Designing a minibinder for a bacterial cyclic nucleotide-binding domain

This site on a bacterial cyclic nucleotide-binding domain-containing protein poses a problem of mixed chemistry. Hydrophobic side chains lie among lysines and glycine-rich stretches of backbone, so a binder has to cover greasy surface while accommodating the polar groups beside it. All structures and binding effects described here are predicted, not measured.

Target sequence: MVFKMGDFILGMGKEFALEAMEISEKLSLDEGETLFNAGDAARHFYVLIKGRVELSLGKTGPVVYMARHPGEVIGWSSLVGRNDFSASAKCRESAKLLKFDRNSFLELLQKNSANEALLFKRLAEMLGNRLLELYPTIT

Starting binder, 69 residues: SEEDLDSPSALFSDLVLAYFAGDDDENKEEYIKQIKKIIEKAKKKAKENDNPLYKEAIEFGEELLKRLQ

Predicted structure:
């Protein structure tokens, strides 16, 4: 399962959704360009508008995921306390994304503790479900 | 499918995507039509479902239209 932008704003009211969109920046990258490298400071997360972005382990490890669905959130681990990206993200084709500053988004969430709680509950549920899906494949 | 393409979360994502595509000067009218289509889908789902999040999607979509128009 992947996180979508809707999971980040749903149920928080239209004003939160509009404000989140207002703090975003549009980003365009060419095929072959790097969005981030493993070891880079995890200060942003991104939402795919169009294109394909490969995630690979470390700087030279294998490709482990391809983000290709519009609305997918890339680098959301920056929100859950990771200081550095553990994967590299490279555009497999020209991509358009929204770029979010982690701290700006967290400040927006913290204006309403119910919204902050809702987002982290959703993240925990998604991670828990992903873990349960993995148990049969590793045992 | 197991993932509902008409879920409130999916509708919100589609609205954000259409808005940012329409915010570029290219083919803005087409993206306004897409947002209107997503709003109508949300209205249909709201009639079939007591989930208040469909109403929230409608309100969000209508506000996005105001910003584009």
């Amino acid at each position: 399962m992947v996180f979508k932008m809707g999971d980040f704003i749903l149920g928080m009211g239209k004003e939160f959704a509009l404000e989140a969109m207002e703090i975003s920046e549009k980003l365009s990258l060419d095929e072959g360009e790097t969005l981030f490298n493993a070891g880079d400071a995890a200060r942003h997360f991104y939402v795919l508008i169009k294109g394909r972005v490969e995630l690979s382990l470390g700087k030279t490890g294998p490709v482990v995921y391809m983000a290709r669905h519009p609305g997918e959130v890339i680098g959301w681990s920056s929100l859950v306390g990771r200081n550095d990206f553990s994967a590299s993200a490279k555009c497999r084709e020209s991509a358009k994304l929204l770029k979010f500053d982690r701290n700006s988004f967290l400040e927006l969430l913290q204006k309403n503790s119910a919204n902050e709680a809702l987002l982290f509950k959703r993240l925990a549920e998604m991670l828990g479900n992903r873990l349960l899906e993995l148990y049969p494949t590793i045992t | 499918s197991e993932e509902d393409l008409d879920s409130p979360s999916a509708l919100f994502s589609d609205l954000v995507l259409a808005y940012f595509a329409g915010d570029d000067d290219e083919n803005k009218e087409e993206y306004i039509k897409q947002i209107k289509k997503i709003i109508e889908k949300a209205k249909k789902k709201a009639k079939e479902n007591d989930n208040p999040l469909y109403k929230e999607a409608i309100e969000f979509g209508e506000e996005l239209l105001k910003r584009l128009q």

The binder meets the target mainly through its first and third helices. Each candidate is compared with the reference, the best design up to that point, which is initially the starting binder. Swaps always refer to binder residues.

The first candidate makes two swaps in the third helix, L53Y and E63L, and their predicted effect on binding is neutral. Y53 keeps the leucine's contact with target L10 and reaches G11, while L63 adds target K14 to its contact with L18. Binder F60 meanwhile trades target L18 for K14. The extra coverage brings no net benefit, and the reference stays.

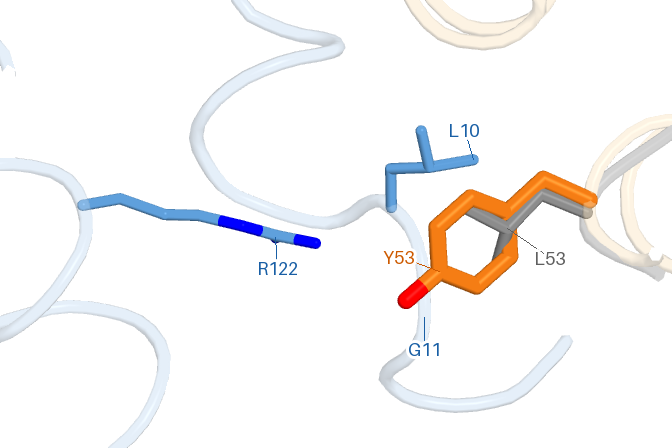
L53Y is shown near target L10, G11 and R122, with the old side chain gray, the new one orange and target residues blue. Each close-up shows one of several predicted models, with close polar atoms joined by dashes; the text goes by what most predictions agree on, which may be fewer bonds.

Next, S9L and F12Y are examined in the first helix. Modelled binding is diminished. Leucine lies against target G6, D7 and L10 but cannot make the serine's hydrogen bonds to D7. Y12 meets target I9 and L10 as phenylalanine does, bringing a hydroxyl to a hydrophobic patch, and binder L17 loses target I49. Either swap could be responsible, and neither is kept.

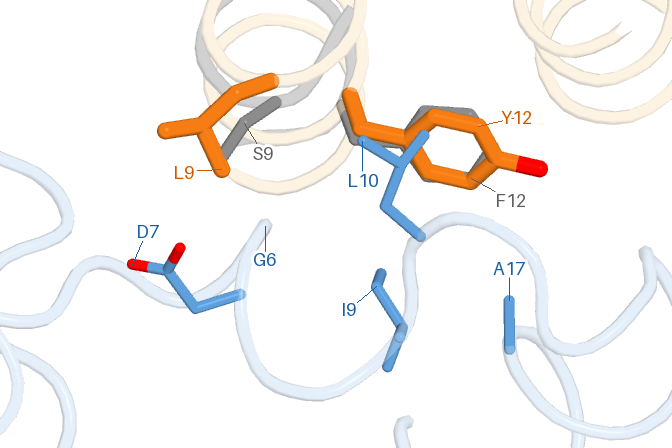
F12Y and S9L are shown with target G6, D7, I9 and L10.

If the binder acquires F12I and A21N, the complex is expected to be far more stable. I12 retains target I9 and L10 and adds G6. N21 only grazes target I49, where alanine has no lasting contact. Binder S9 settles against target G6, D7 and L10, giving up its bond to the D7 backbone, and binder P8 leaves L10. A compact, branched side chain may seat the helix better than a ring, though the two swaps are not tested apart. This becomes the reference.

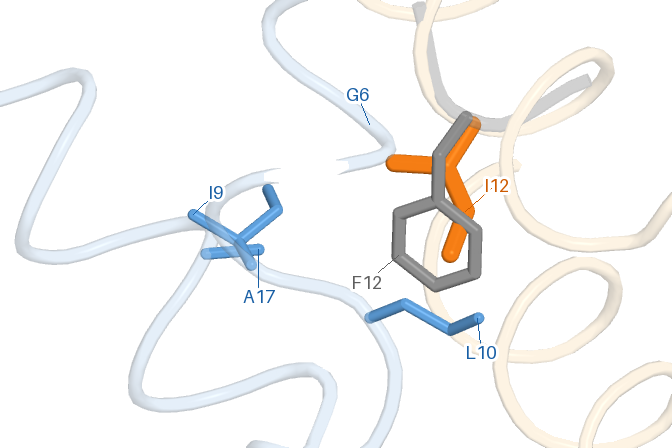
F12I is shown with target G6, I9, L10 and A17.

The E3F variant keeps its predicted affinity. In this loop near the binder's N-terminus, glutamate and phenylalanine alike only brush target V2, so the ring seems to find little to cover. The reference is unchanged.

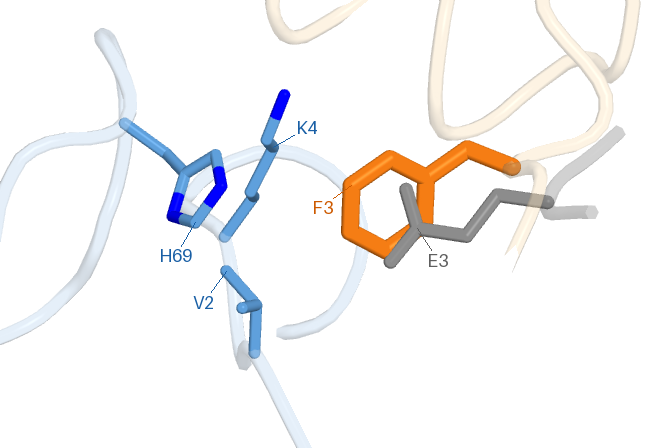
E3F is shown near target V2, K4 and H69.

As for L17F in the first helix, the binder is predicted to bind far worse. Leucine fits against target I49, P70 and G71, where strands and a loop meet. Phenylalanine keeps I49 and P70 but loses G71, and the salt bridge from binder D24 to target K26 disappears. The flat ring probably fits this spot poorly, and the swap is dropped.

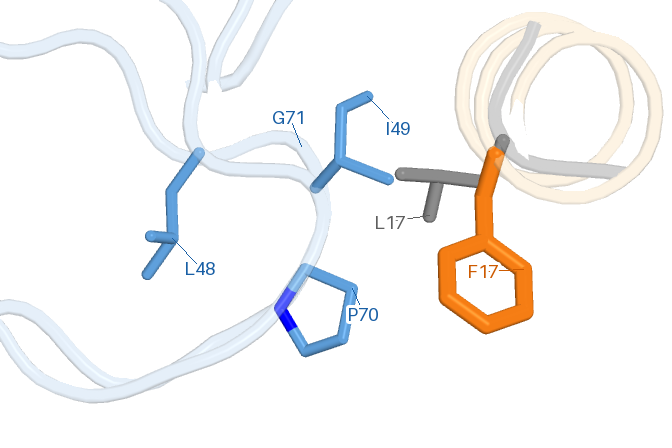
L17F is shown with target L48, I49, P70 and G71.

The computed effect of S13T, also in the first helix, is an improvement. Both residues touch target K4 and hydrogen-bond to the backbone of G6, so the contacts do not explain the gain. Threonine's methyl group may fill a little space or steady the hydroxyl. The swap joins the reference.

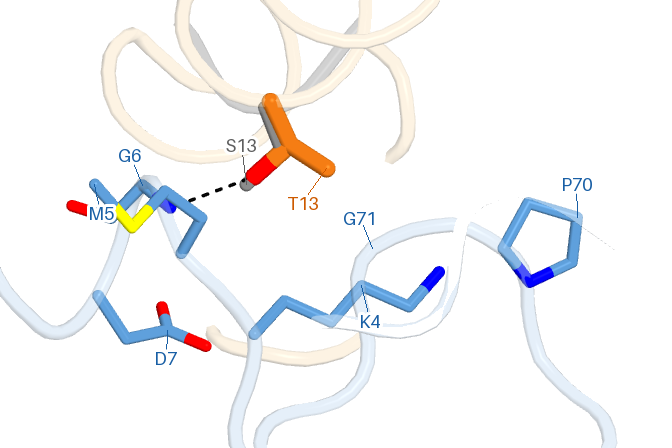
S13T is shown with target K4, M5, G6 and D7.

The next candidate pairs S9A with E56W, and predicted binding is weakened. Alanine touches only target D7, with no hydrogen bond. In the third helix, tryptophan covers target G11, G13 and A17 but forfeits the glutamate's hydrogen bonds to the G11 and G13 backbone. Binder I12 also loses target L10, and binder E59 loses K14. Leaving the loop's backbone without its partner is a plausible cost, although E56W is not isolated. Neither swap is kept.

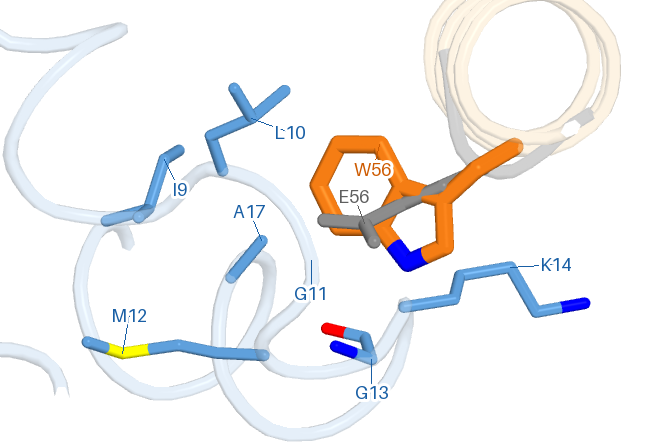
E56W is shown along the target stretch from I9 to K14, with A17.

With S9G, the complex is expected to be as stable as before. Glycine makes only faint contact with target G6, D7 and L10, and binder P8 takes over from I12 against L10. The serine's hydrogen bond thus looks dispensable, which casts suspicion on E56W in the previous candidate. The reference keeps serine.

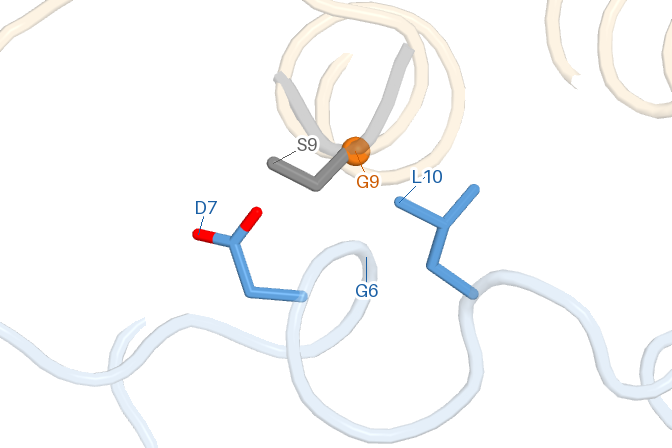
S9G is shown with target G6, D7 and L10.

The F20L variant holds its modelled affinity. From the first helix, leucine still covers target M21 and L98, exchanging K26 for I49. This hydrophobic patch apparently does not require a ring. With no gain, F20 stays.

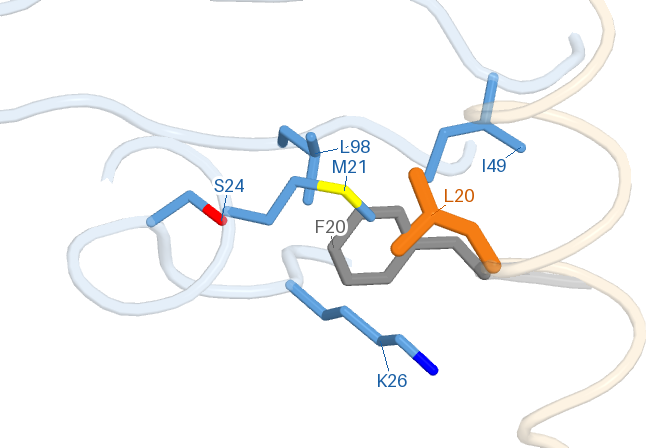
F20L is shown with target M21, K26, I49 and L98.

As for F20R with E63L, predicted binding is about as good as before. Arginine keeps the contacts with target M21, K26 and L98, hydrogen-bonds to S24 and makes a backbone hydrogen bond with K26, but places its positive charge near that lysine. L63 again adds target K14, while binder F60 and L64 lose M21. Gains and losses may cancel, and the reference stands.

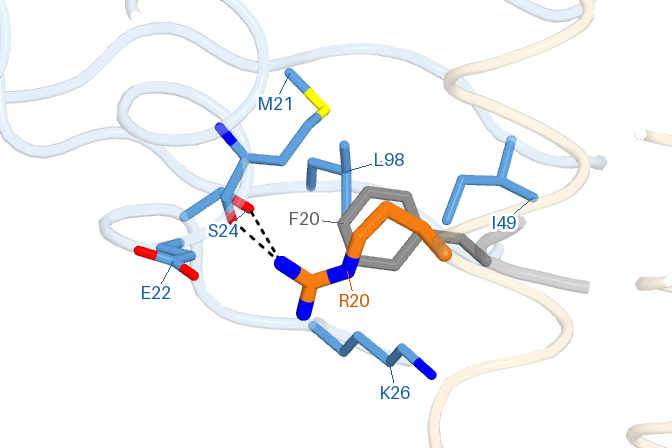
F20R is shown with target M21, S24, K26 and L98.

The predicted effect of E3D with S9G is neutral. Neither acid at binder position 3 holds on to the target, and glycine behaves as it does alone, with binder P8 replacing I12 against target L10. Neither swap is carried forward.

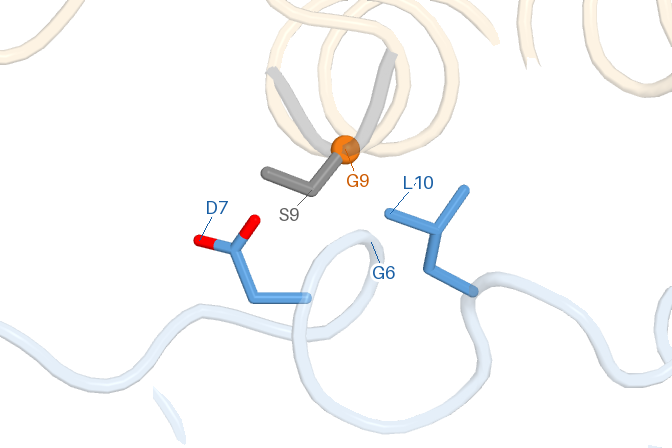
S9G, here combined with E3D, is shown with target G6, D7 and L10.

Here S9F and E56Q are examined, and computed binding is greatly diminished. F9 touches target D7, L10 and R122 but gives up G6 and the hydrogen bond to D7. Q56 keeps the bond to the target G11 backbone, losing the one to G13 and the close fit against both glycines. Binder E59 again leaves target K14. Bulk at position 9, the missing carboxylate or both may be at fault, and the pair is dropped.

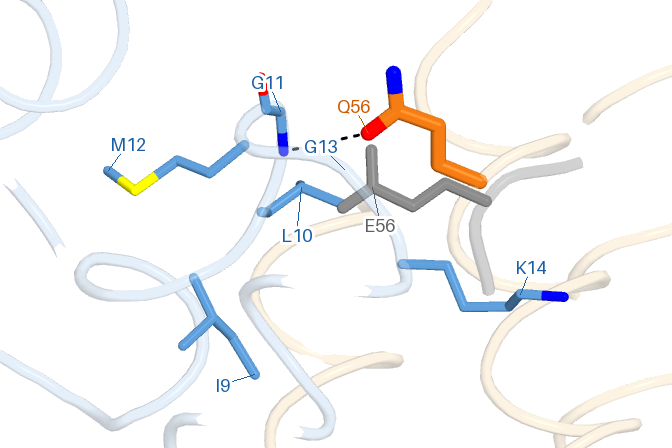
E56Q is shown with target L10, G11, M12, G13 and K14.

Assuming the binder acquires N27E and F60L, the complex is predicted to be more stable. Loop position 27 has no persistent contact before or after. In the third helix, L60 keeps target A17 and L18 but releases M21, and binder I12 loses L10. These contacts do not account for the gain. Leucine may sit more easily against the target helix, or the added charge may act indirectly. Both swaps enter the reference.

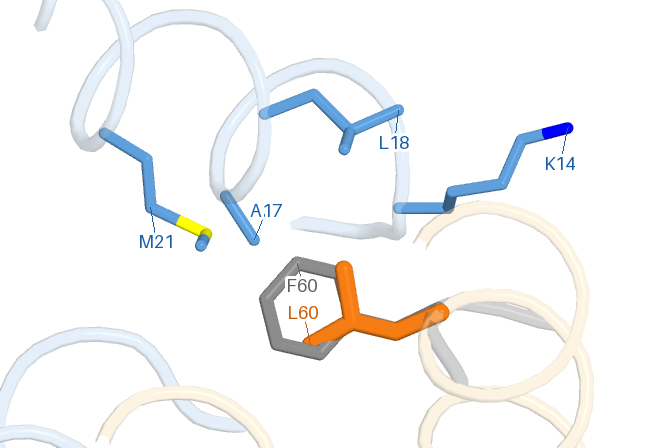
F60L is shown with target K14, A17, L18 and M21.

The L17Y variant loses a great deal of predicted affinity. Tyrosine leaves target P70 and G71 and only skims I49. The binder shifts, with its S9 and I12 both losing target G6. As with phenylalanine, the ring seems unable to take leucine's place, so L17 stays.

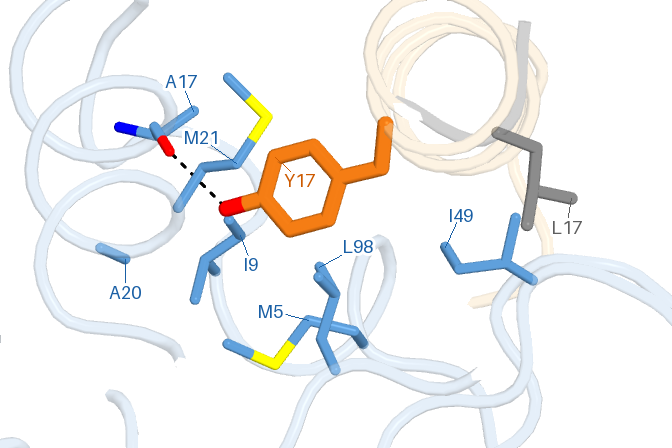
L17Y is shown with target M5, I9, M21, I49 and L98.

With F20L and L60Y, the binder is expected to bind far worse. The reference covers target M21, K26 and L98 with F20, and A17 and L18 with L60, but this candidate cannot be placed reliably, so its contacts are unknown. Since F20L alone is tolerated in an earlier reference, the tyrosine is the likelier cause, perhaps through its hydroxyl. Both are discarded.

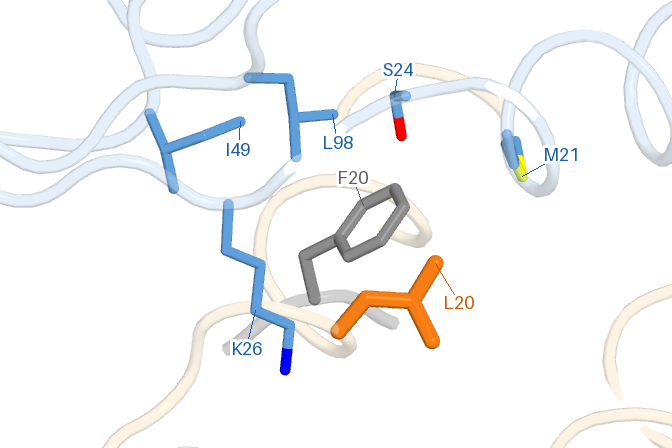
F20L is shown with target M21, K26, I49 and L98.

The modelled effect of L17A with D24I is a reduction in binding. Alanine reaches only target P70, losing I49 and G71, and I24 replaces a loop salt bridge to target K96 with nonpolar contact. Binder T13 gains target G71 and binder N21 bonds to the I49 backbone, while binder S9 sits less snugly. Underfilling position 17 and losing the charge pair could each contribute. The reference stays.

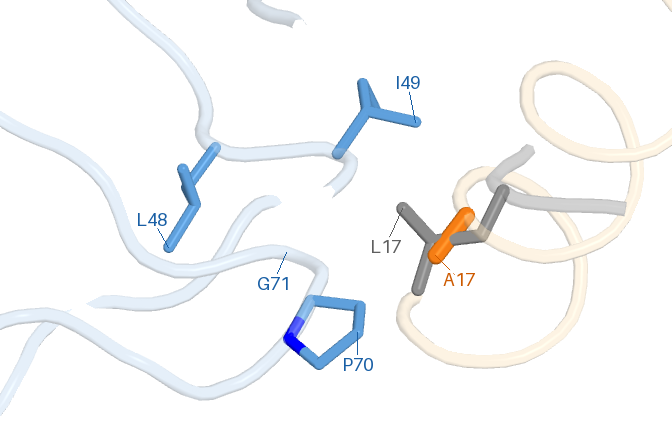
L17A is shown with target L48, I49, P70 and G71.

Here L53Y is examined alone, and predicted binding is essentially unaffected. Tyrosine again adds target G11 to the contact with L10. Leucine apparently covers what matters, and it is retained.

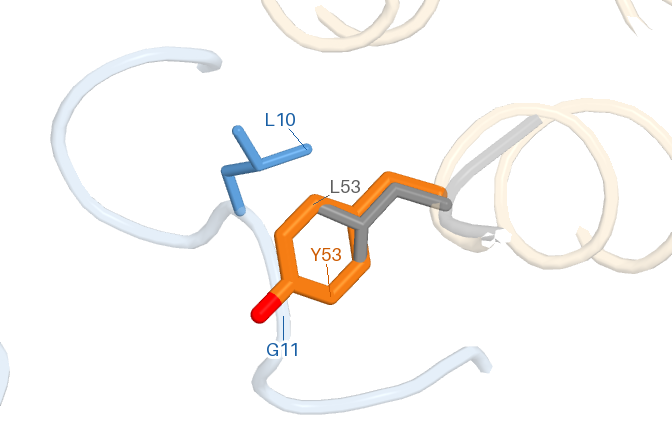
L53Y is shown with target L10 and G11.

If the binder takes Y19F and L60K, the complex is expected to be far less stable. No trustworthy arrangement emerges to compare with Y19 against target M21 and L60 against A17 and L18. Lysine would bring charge onto that hydrophobic surface near target K14, a likely penalty, though the lost Y19 hydroxyl cannot be ruled out. Neither swap is kept.

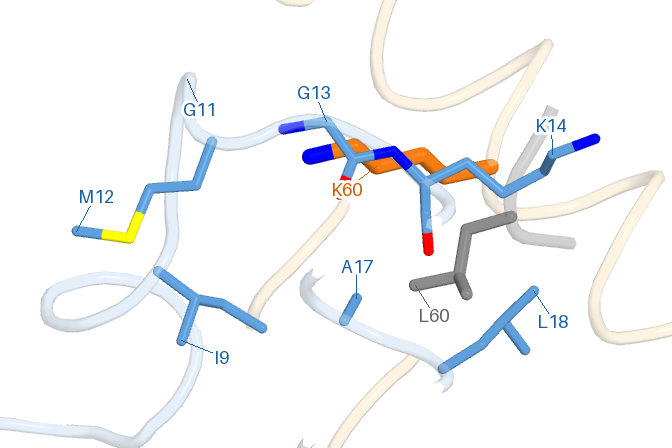
L60K is shown near target K14, A17 and L18, with the variant laid onto the earlier design's pose.

The best design overall carries F12I, S13T, A21N, N27E and F60L. It is predicted to bind far better than the starting binder, with a confidently modelled interface.

Final sequence: SEEDLDSPSALITDLVLAYFNGDDDEEKEEYIKQIKKIIEKAKKKAKENDNPLYKEAIELGEELLKRLQ

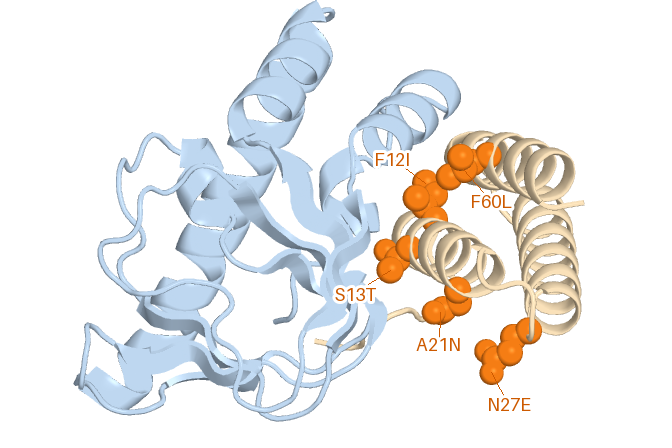
The whole final complex is shown with the target pale blue, the binder pale orange and the side chains that differ from the start as orange spheres.

For this target, the predictions favor moderately sized aliphatic side chains at the heart of the interface. The clearest case is binder L17 against target I49, P70 and G71, where rings are very costly and alanine appears in a weaker pair. Binder I12 against target G6 and I9, and L60 against target A17 and L18, fit the same pattern, though each arrives with a second swap. Tyrosine or lysine at position 60 is best avoided. Binder V16, Y19, F20 and L64 surround target M21, with position 20 tolerating other side chains.

Among the polar contacts, the predictions favor binder T13 on the target G6 backbone and, less certainly, E56 on the backbone of G11 and G13. Binder D23 and D24 pair with target K26 and K96 and are reasonable to keep, although neither is tested alone. Binder position 9 is safest as serine or glycine, and added hydrophobic surface at positions 3, 53 and 63 brings no predicted benefit.